# Review of a minibinder against a Hymenobacter STAS/SEC14 domain-containing protein

A tryptophan, with an arginine one helical turn away, marked one end of the mostly helical site on this target, a STAS/SEC14 domain-containing protein from Hymenobacter.

Target sequence: MLTYSFTHPDGREYCRAEYNETDHWLQATWKGVVTTPDGQHGAAAMVQQLHLSQVPYLLNDNSQVLGPWFDSVDWLQRIWAPQTERLGLRYVAHVLQPHTEDDLGLLLQHNPFAGKFELQFFSTLADAAMWLRDCQRLDAQRGLQAPPPRATTA

Starting binder, 78 residues: MTAEEKLIELLKELSKDYKFSKKEAKEIVKAYKEEYGDEFKEEFFGEDFEDVDFEDFDDDEILFFAMLFFLSELNRRR

Predicted starting complex, target first:
């Protein structure tokens, strides 16, 4: 499965979207200042990987984001959330940036994901990962398994 | 020029920085539709695919789906 790395013209990576082959979930890692167009690029990559992997778990890591990064709540609600829900996303673990009132406040005021999938916030990557492993364990106990990945190469 | 040839040309030009003008985004979506027909609609829109009309998409929608289709095509060709 292809890893997507989005960089500014100066070579600094602002988003890495990948399948975590160790823990079997989708993982998006954001770094630095993220503009609205930059966020849209990474969001599209996450949808493409969700389509390919068909796993219902996403870890979104904003722990290295600086300042306000993404305030297109309308865009997320109208475009990203319906696509991810249709593709079977069920659990999102969001790792907060330090001093994260802007990120949390945006989501709480205009929750673009209400009723589509379960979203939980964490101060650390370790706690987010632990929660997703718990979700996977509960799904396995209930007999819920992710469909096999889609074949995308001949 | 075939739809496949147009997609390849767009992939080569746009893979340098992943930036699409609105016009380029429309060209990507159109070429993708011509190459893959309605089968790609079911793949990305499910059972409601017959209700999808890209001419009705606003700027945010067309840019998003153009990027999605571009990444999907890039992954197919590796």
């Amino acid at each position: 499965m292809l890893t997507y790395s989005f960089t500014h013209p100066d070579g600094r990576e602002y988003c890495r979207a990948e399948y975590n082959e160790t823990d079997h979930w989708l993982q998006a890692t954001w770094k630095g200042v993220v503009t609205t167009p930059d966020g849209q690029h990474g969001a599209a990559a996450m949808v493409q990987q969700l389509h390919l992997s068909q796993v219902p778990y996403l870890l979104n890591d904003n722990s290295q984001v600086l300042g306000p990064w993404f305030d297109s709540v309308d865009w997320l609600q109208r475009i990203w959330a319906p696509q991810t829900e249709r593709l079977g996303l069920r659990y999102v673990a969001h790792v907060l940036q330090p001093h994260t009132e802007d990120d949390l406040g945006l989501l709480l005021q205009h929750n673009p994901f209400a009723g589509k999938f379960e979203l939980q916030f964490f101060s650390t990557l370790a706690d987010a990962a632990m929660w997703l492993r718990d979700c996977q364990r509960l799904d396995a106990q209930r007999g819920l398994q992710a469909p096999p990945p889609r074949a995308t190469t001949a | 020029m075939t739809a496949e040839e147009k997609l390849i040309e767009l992939l080569k030009e746009l893979s340098k920085d992943y930036k699409f003008s609105k016009k380029e985004a429309k060209e990507i979506v159109k070429a993708y539709k011509e190459e893959y027909g309605d089968e790609f609609k079911e793949e990305f829109f499910g059972e409601d695919f017959e209700d999808v009309d890209f001419e009705d998409f606003d700027d945010d929608e067309i840019l998003f789906f153009a990027m999605l289709f571009f990444l999907s095509e890039l992954n197919r060709r590796r």

The binder's helix 4 ran along the site from target W75 to target L2, while helix 3 met target H51. All structures and effects on binding were inferred from a computational model, and none was measured. Below, residues belong to the binder unless labelled as the target's, and the parent sequence means the best design at that point.

Variant 1. D60N+E61D+L71V changed helix 4, where D60 had touched target W75 and paired with target R78, E61 had met target I79, and L71 had rested on target Y4 and A45. The predicted effect on binding was strongly unfavorable. No reliable pose emerged; lost charge or shorter reach may have been responsible.

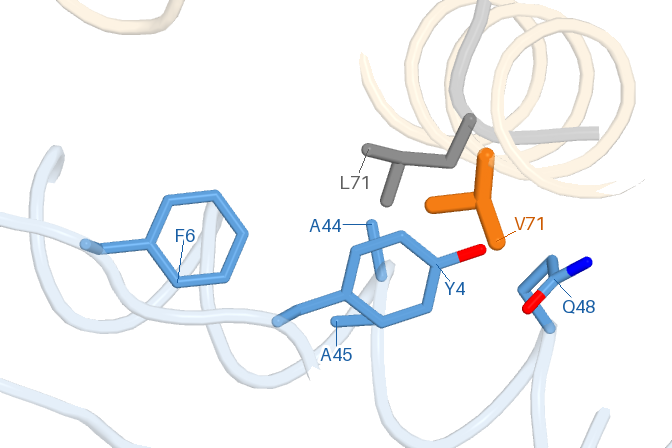
L71V laid onto the parent's pose, with the old side chain gray, the new one orange, and target Y4, F6, A44, A45 and Q48 blue. Throughout, dashed lines are the polar contacts of just the one model drawn; the text counts only contacts that most of the models share.

Variant 2. S72N+R76Y replaced two helix 4 residues: S72 had grazed target Q48, and R76 had no lasting partner. Given these replacements, the binder was expected to bind worse. It could not be placed with confidence, and the sparse original contacts did not explain why.

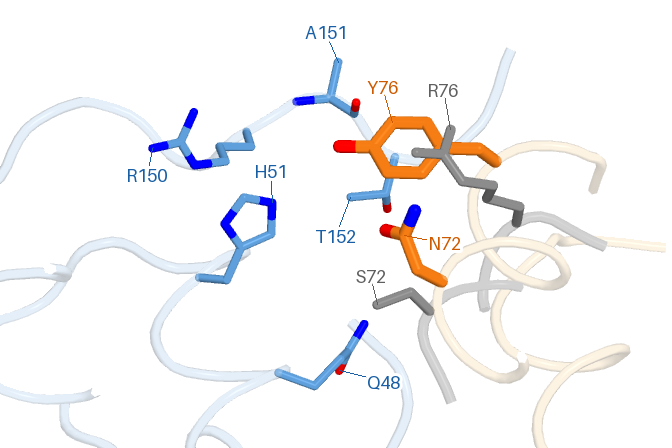
S72N+R76Y laid onto the parent's pose, near target Q48, H51 and R150.

Variant 3. L14Y altered a helix 1 residue with no stable target contact. Placed in the parent sequence, it left predicted binding about where it was. The tyrosine found no partner either and was not kept.

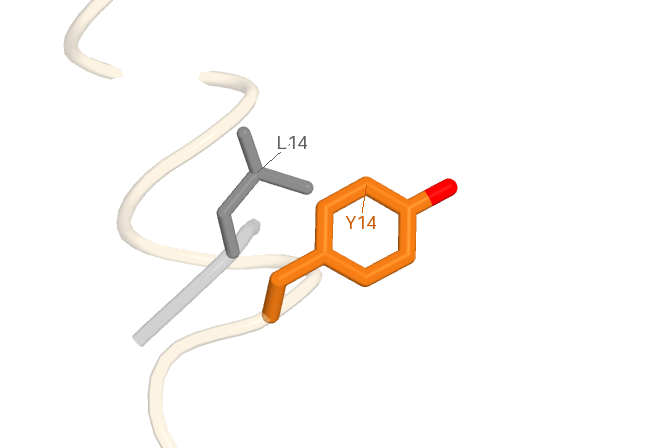
L14Y, with no target residue near enough to draw.

Variant 4. Y18S+E42W+D58W replaced two loop residues, Y18 against target F6 and D58 paired with target R78, along with E42 of helix 3, which had brushed target R86. With these made, binding was predicted to be far poorer. The pose was uncertain, perhaps because both loop contacts had been disrupted.

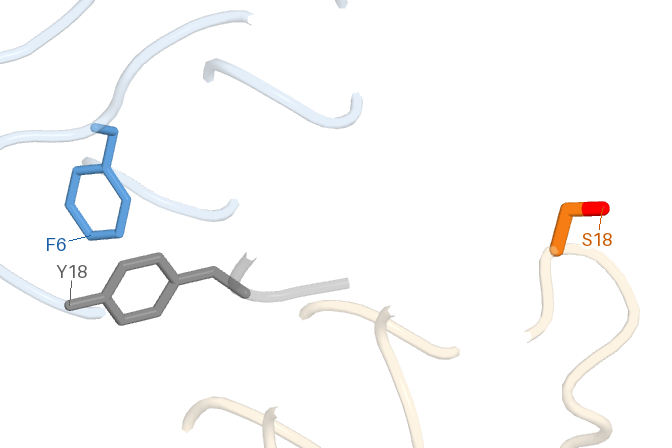
Y18S laid onto the parent's pose, beside target F6.

Variant 5. F49D+D58S+L71F changed a loop phenylalanine without a steady partner, the aspartate facing target R78, and the leucine on target Y4 and A45. The set pushed modelled binding sharply downward. With no dependable pose, a missing salt bridge, crowding at 71 and a disturbed loop all remained possible causes.

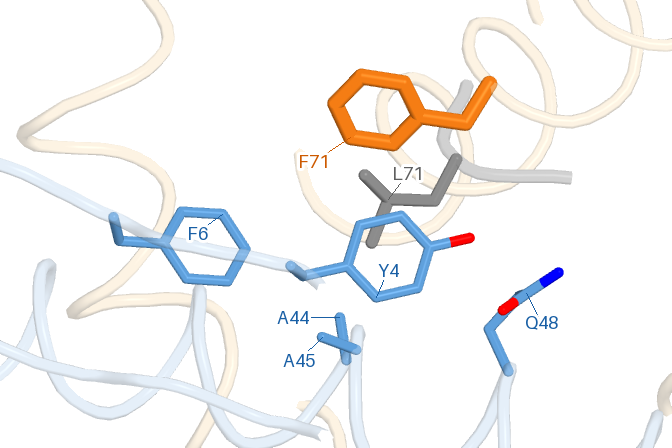
L71F laid onto the parent's pose, near target Y4, F6 and A45.

Variant 6. D60E+F65Y+N75Q enlarged three helix 4 residues: D60 had contacted target W75 and R78, F65 target Q83, and N75 target L2. Owing to these replacements, the modelled complex strengthened, and this became the parent sequence. E60 kept the same partners, Y65 added a hydrogen bond to target Q83, and Q75 reached target M1, L2 and L52, hydrogen-bonding to the backbone of target L2. The added hydroxyl and longer amide plausibly helped, though neither was tested alone.

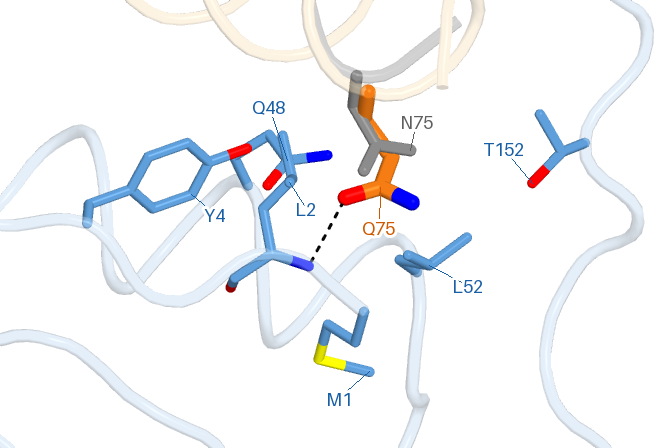
N75Q near target M1, L2 and L52.

Variant 7. E43H+F64Q+M67L replaced E43, hydrogen-bonded to target H51; F64, nestled among target A44, V47, W75, I79 and Q83; and M67, lying on target H41 and A44. The computed effect on binding was heavily unfavorable. No trustworthy pose resulted. A polar glutamine probably suited the largely hydrophobic patch poorly, although the other replacements may have contributed.

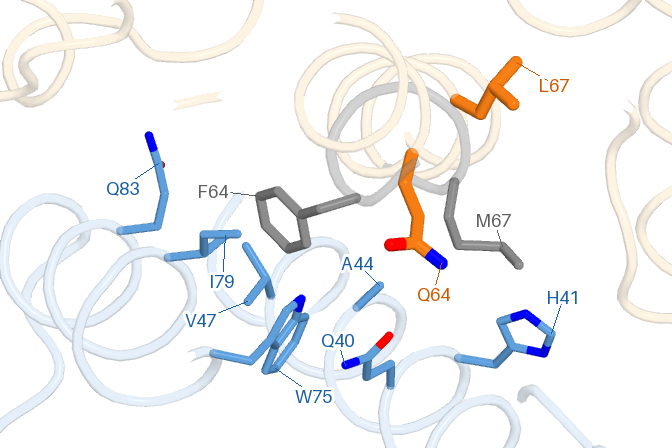
F64Q+M67L laid onto the parent's pose, near target H41, A44, V47, W75 and I79.

Variant 8. E43F+Q75N changed the helix 3 glutamate bonded to target H51 and the glutamine on target M1, L2 and L52. Given this pair, the binder was expected to bind far worse. F43 lay against target H51 without that hydrogen bond, though it gained a backbone bond with target Q83, and N75 only skimmed its neighbors. F44 also left target H51. Looser attachment at both places probably contributed.

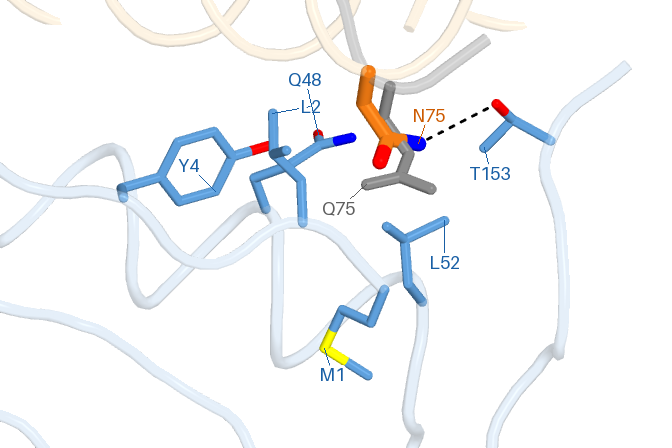
Q75N near target M1, L2, Y4 and L52.

Variant 9. D58E+L68W altered the loop partner of target R78 and the helix 4 leucine on target V47 and Q48. In the parent sequence, the pair shifted predicted binding very unfavorably. E58 lost the salt bridge, while W68 spread to target H51, Q83 and L87 and hydrogen-bonded to target Q48. Its bulk may have displaced the helix, since the hydrogen bonds from L71 and Q75 to target Y4 and L2 disappeared.

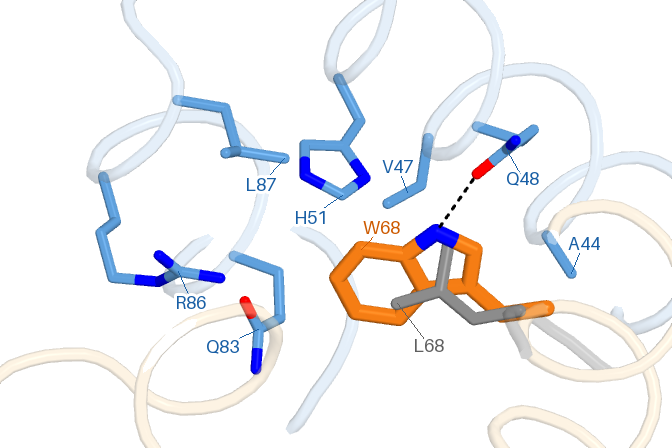
L68W among target V47, Q48, H51, Q83 and L87.

Variant 10. D58L alone replaced the aspartate paired with target R78. With it made, binding was expected to be much poorer. The binder had no well-defined placement. Leucine is similar in size but uncharged, which suggested that the carboxylate mattered.

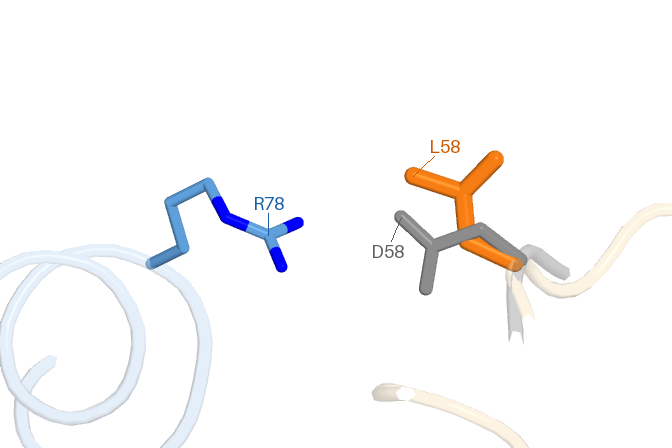
D58L laid onto the parent's pose, beside target R78.

Variant 11. R76W changed an arginine late in helix 4 that had grazed target T153 and A154. It pushed computed binding downward. The tryptophan only brushed target T152 and A154. Elsewhere E61 gained a salt bridge to target R78 and K19 lost one to target D38, so the contacts gave no clear explanation.

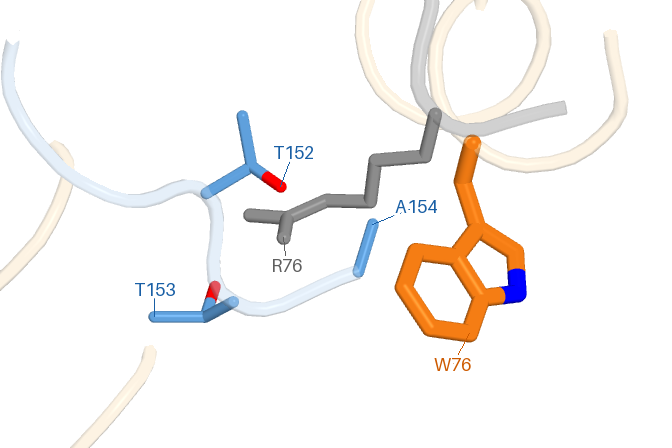
R76W near target T152, T153 and A154.

Variant 12. Y36H replaced a helix 2 tyrosine with no persistent target contact. Owing to it, the predicted complex strengthened, and it was carried forward. H36 had no steady partner either. The E61 and K19 salt bridges changed just as in variant 11, so they did not explain the gain; an effect on the binder's own fold was possible.

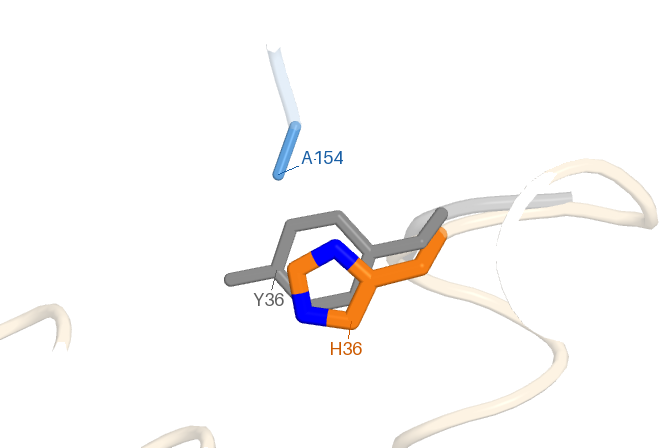
Y36H with target A154.

Variant 13. L14Y+E35F+S72G changed two residues off the interface, in helices 1 and 2, and the serine that lightly met target Q48. The predicted effect on binding was unfavorable. Neither aromatic engaged the target, G72 skimmed target Y4 and Q48, and L74 left target L2. Glycine may have made helix 4 less stable.

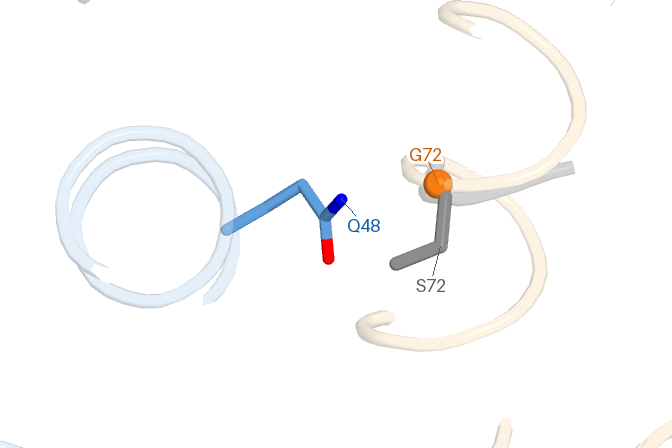
S72G beside target Q48.

Variant 14. L14Y+F40I+M67L replaced two non-contacting residues, in helices 1 and 3, and the methionine on target H41 and A44. Given these, the binder was predicted to bind worse. L67 kept both partners and the other two found none, but hydrogen bonds from E43 to target R86 and Q75 to target L2 were lost. A small shift in helix packing could have been the cause.

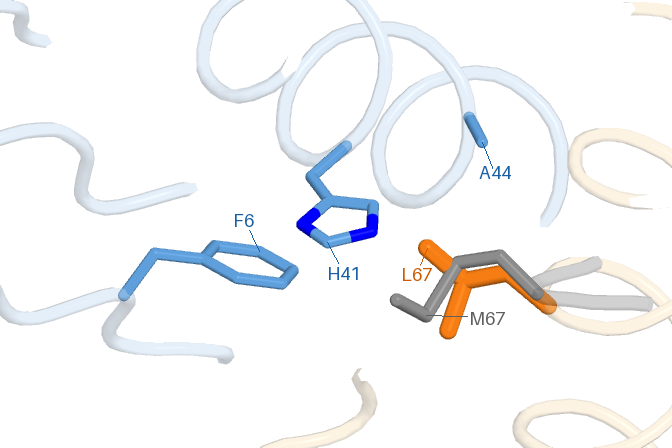
M67L near target F6, H41 and A44.

Variant 15. F49Y+L68V changed a loop residue off the interface and the leucine on target V47 and Q48. Placed in the parent sequence, the pair shifted modelled binding very favorably, and both were kept. V68 sat on target A44 and V47, while Y49 had no steady partner. Y18 gained a backbone hydrogen bond with target H41, E43 reached target R150, and F44 settled on target Q83. The smaller valine may have allowed closer seating, though Y49 could have helped indirectly.

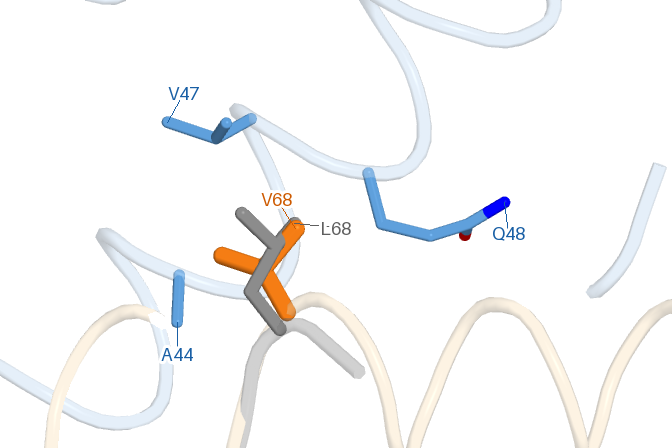
L68V near target A44, V47 and Q48.

Variant 16. F44E+F64Y replaced the helix 3 ring on target H51, Q83 and L87 and the helix 4 ring in the patch around target V47 and W75. With both made, predicted binding was far poorer. E44 hydrogen-bonded to target H51 and Q83, and Y64 bonded to target Q83 but left target V47. D58 lost its salt bridge. The new polar bonds apparently could not make up for this and the lost hydrophobic packing.

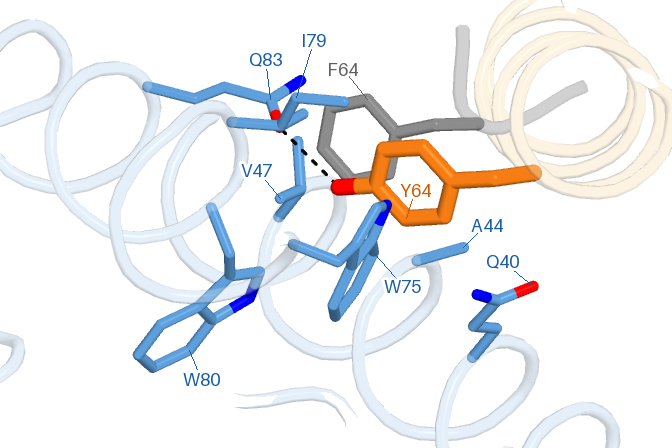
F64Y among target A44, V47, W75, I79 and Q83.

Variant 17. Y18G+E60D+Q75N shortened Y18, on target F6 and H41; E60, on target W75 and R78; and Q75, on target M1, L2 and L52. Together they pushed predicted binding steeply downward. G18 lost its contacts, D60 kept both partners, and N75 held only target L2, hydrogen bond included. Reduced packing at 18 and 75 seemed the likeliest cause.

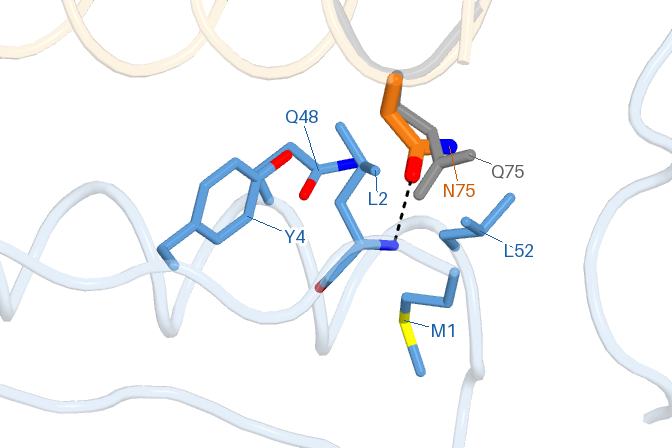
Q75N beside target M1, L2 and L52.

Variant 18. F44Y added a hydroxyl to the ring lying against target H51, Q83 and L87. Owing to it, the modelled complex weakened. Y44 hydrogen-bonded to target Q48 and H51 but no longer packed against target Q83 or L87. As with glutamate, polar bonds here seemed a poor trade for nonpolar contact.

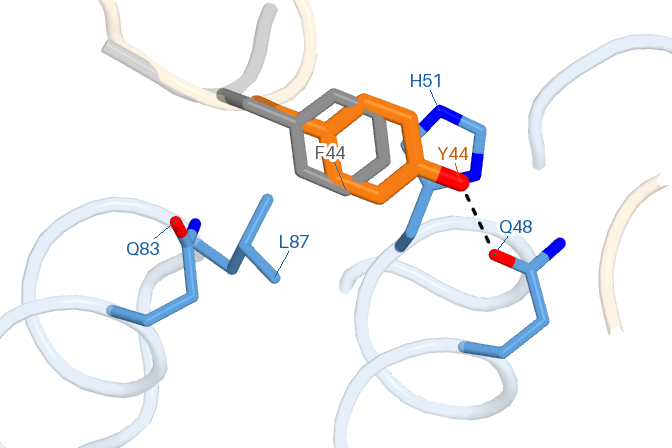
F44Y among target Q48, H51, Q83 and L87.

Variant 19. S72G alone removed the side chain that had brushed target Q48. Its computed effect on binding was unfavorable. G72 grazed target Y4 and Q48, L71 changed some partners, and F44 lost target L87. A more flexible helix 4 would fit both this result and variant 13.

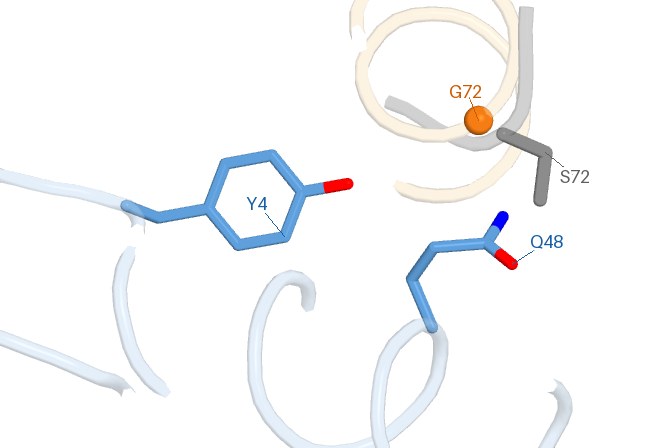
S72G near target Y4 and Q48.

The best design was variant 15, which carried Y36H+F49Y+D60E+F65Y+L68V+N75Q. It had a confidently modelled interface and was predicted to bind far better than the start.

Final sequence: MTAEEKLIELLKELSKDYKFSKKEAKEIVKAYKEEHGDEFKEEFFGEDYEDVDFEDFDDEEILFYAMVFFLSELQRRR

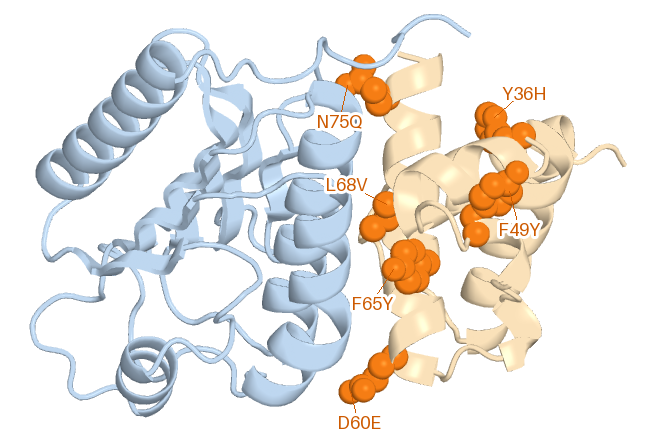
The final complex, with the target pale blue, the binder pale orange, and side chains differing from the start as orange spheres.

The predictions favored a helix with a closely fitted hydrophobic face: F64 against target V47, W75 and I79, M67 on target H41 and A44, a compact V68 on target A44 and V47, and L71 on target Y4 and A45. At one end they favored acidic D58 and E60 facing target R78, and at the other a glutamine at 75, long enough to reach target M1, L2 and L52. On the flanks, the favored design had Y18 on target F6, an unsubstituted phenyl ring at 44 against target H51, Q83 and L87, and hydrogen bonds from E43 to target H51 and Y65 to target Q83.

Single replacements supported D58, F44, S72, R76 and, away from the interface, H36; the other preferences rested on combined changes. The predictions argued against removing the charge at 58, polar groups at 44, glycine at 72 and tryptophan at 76, and less certainly against polar groups at 64, bulk at 68 and shorter side chains at 18 or 75. Extra hydrogen bonds were not favored when they came at the cost of hydrophobic fit.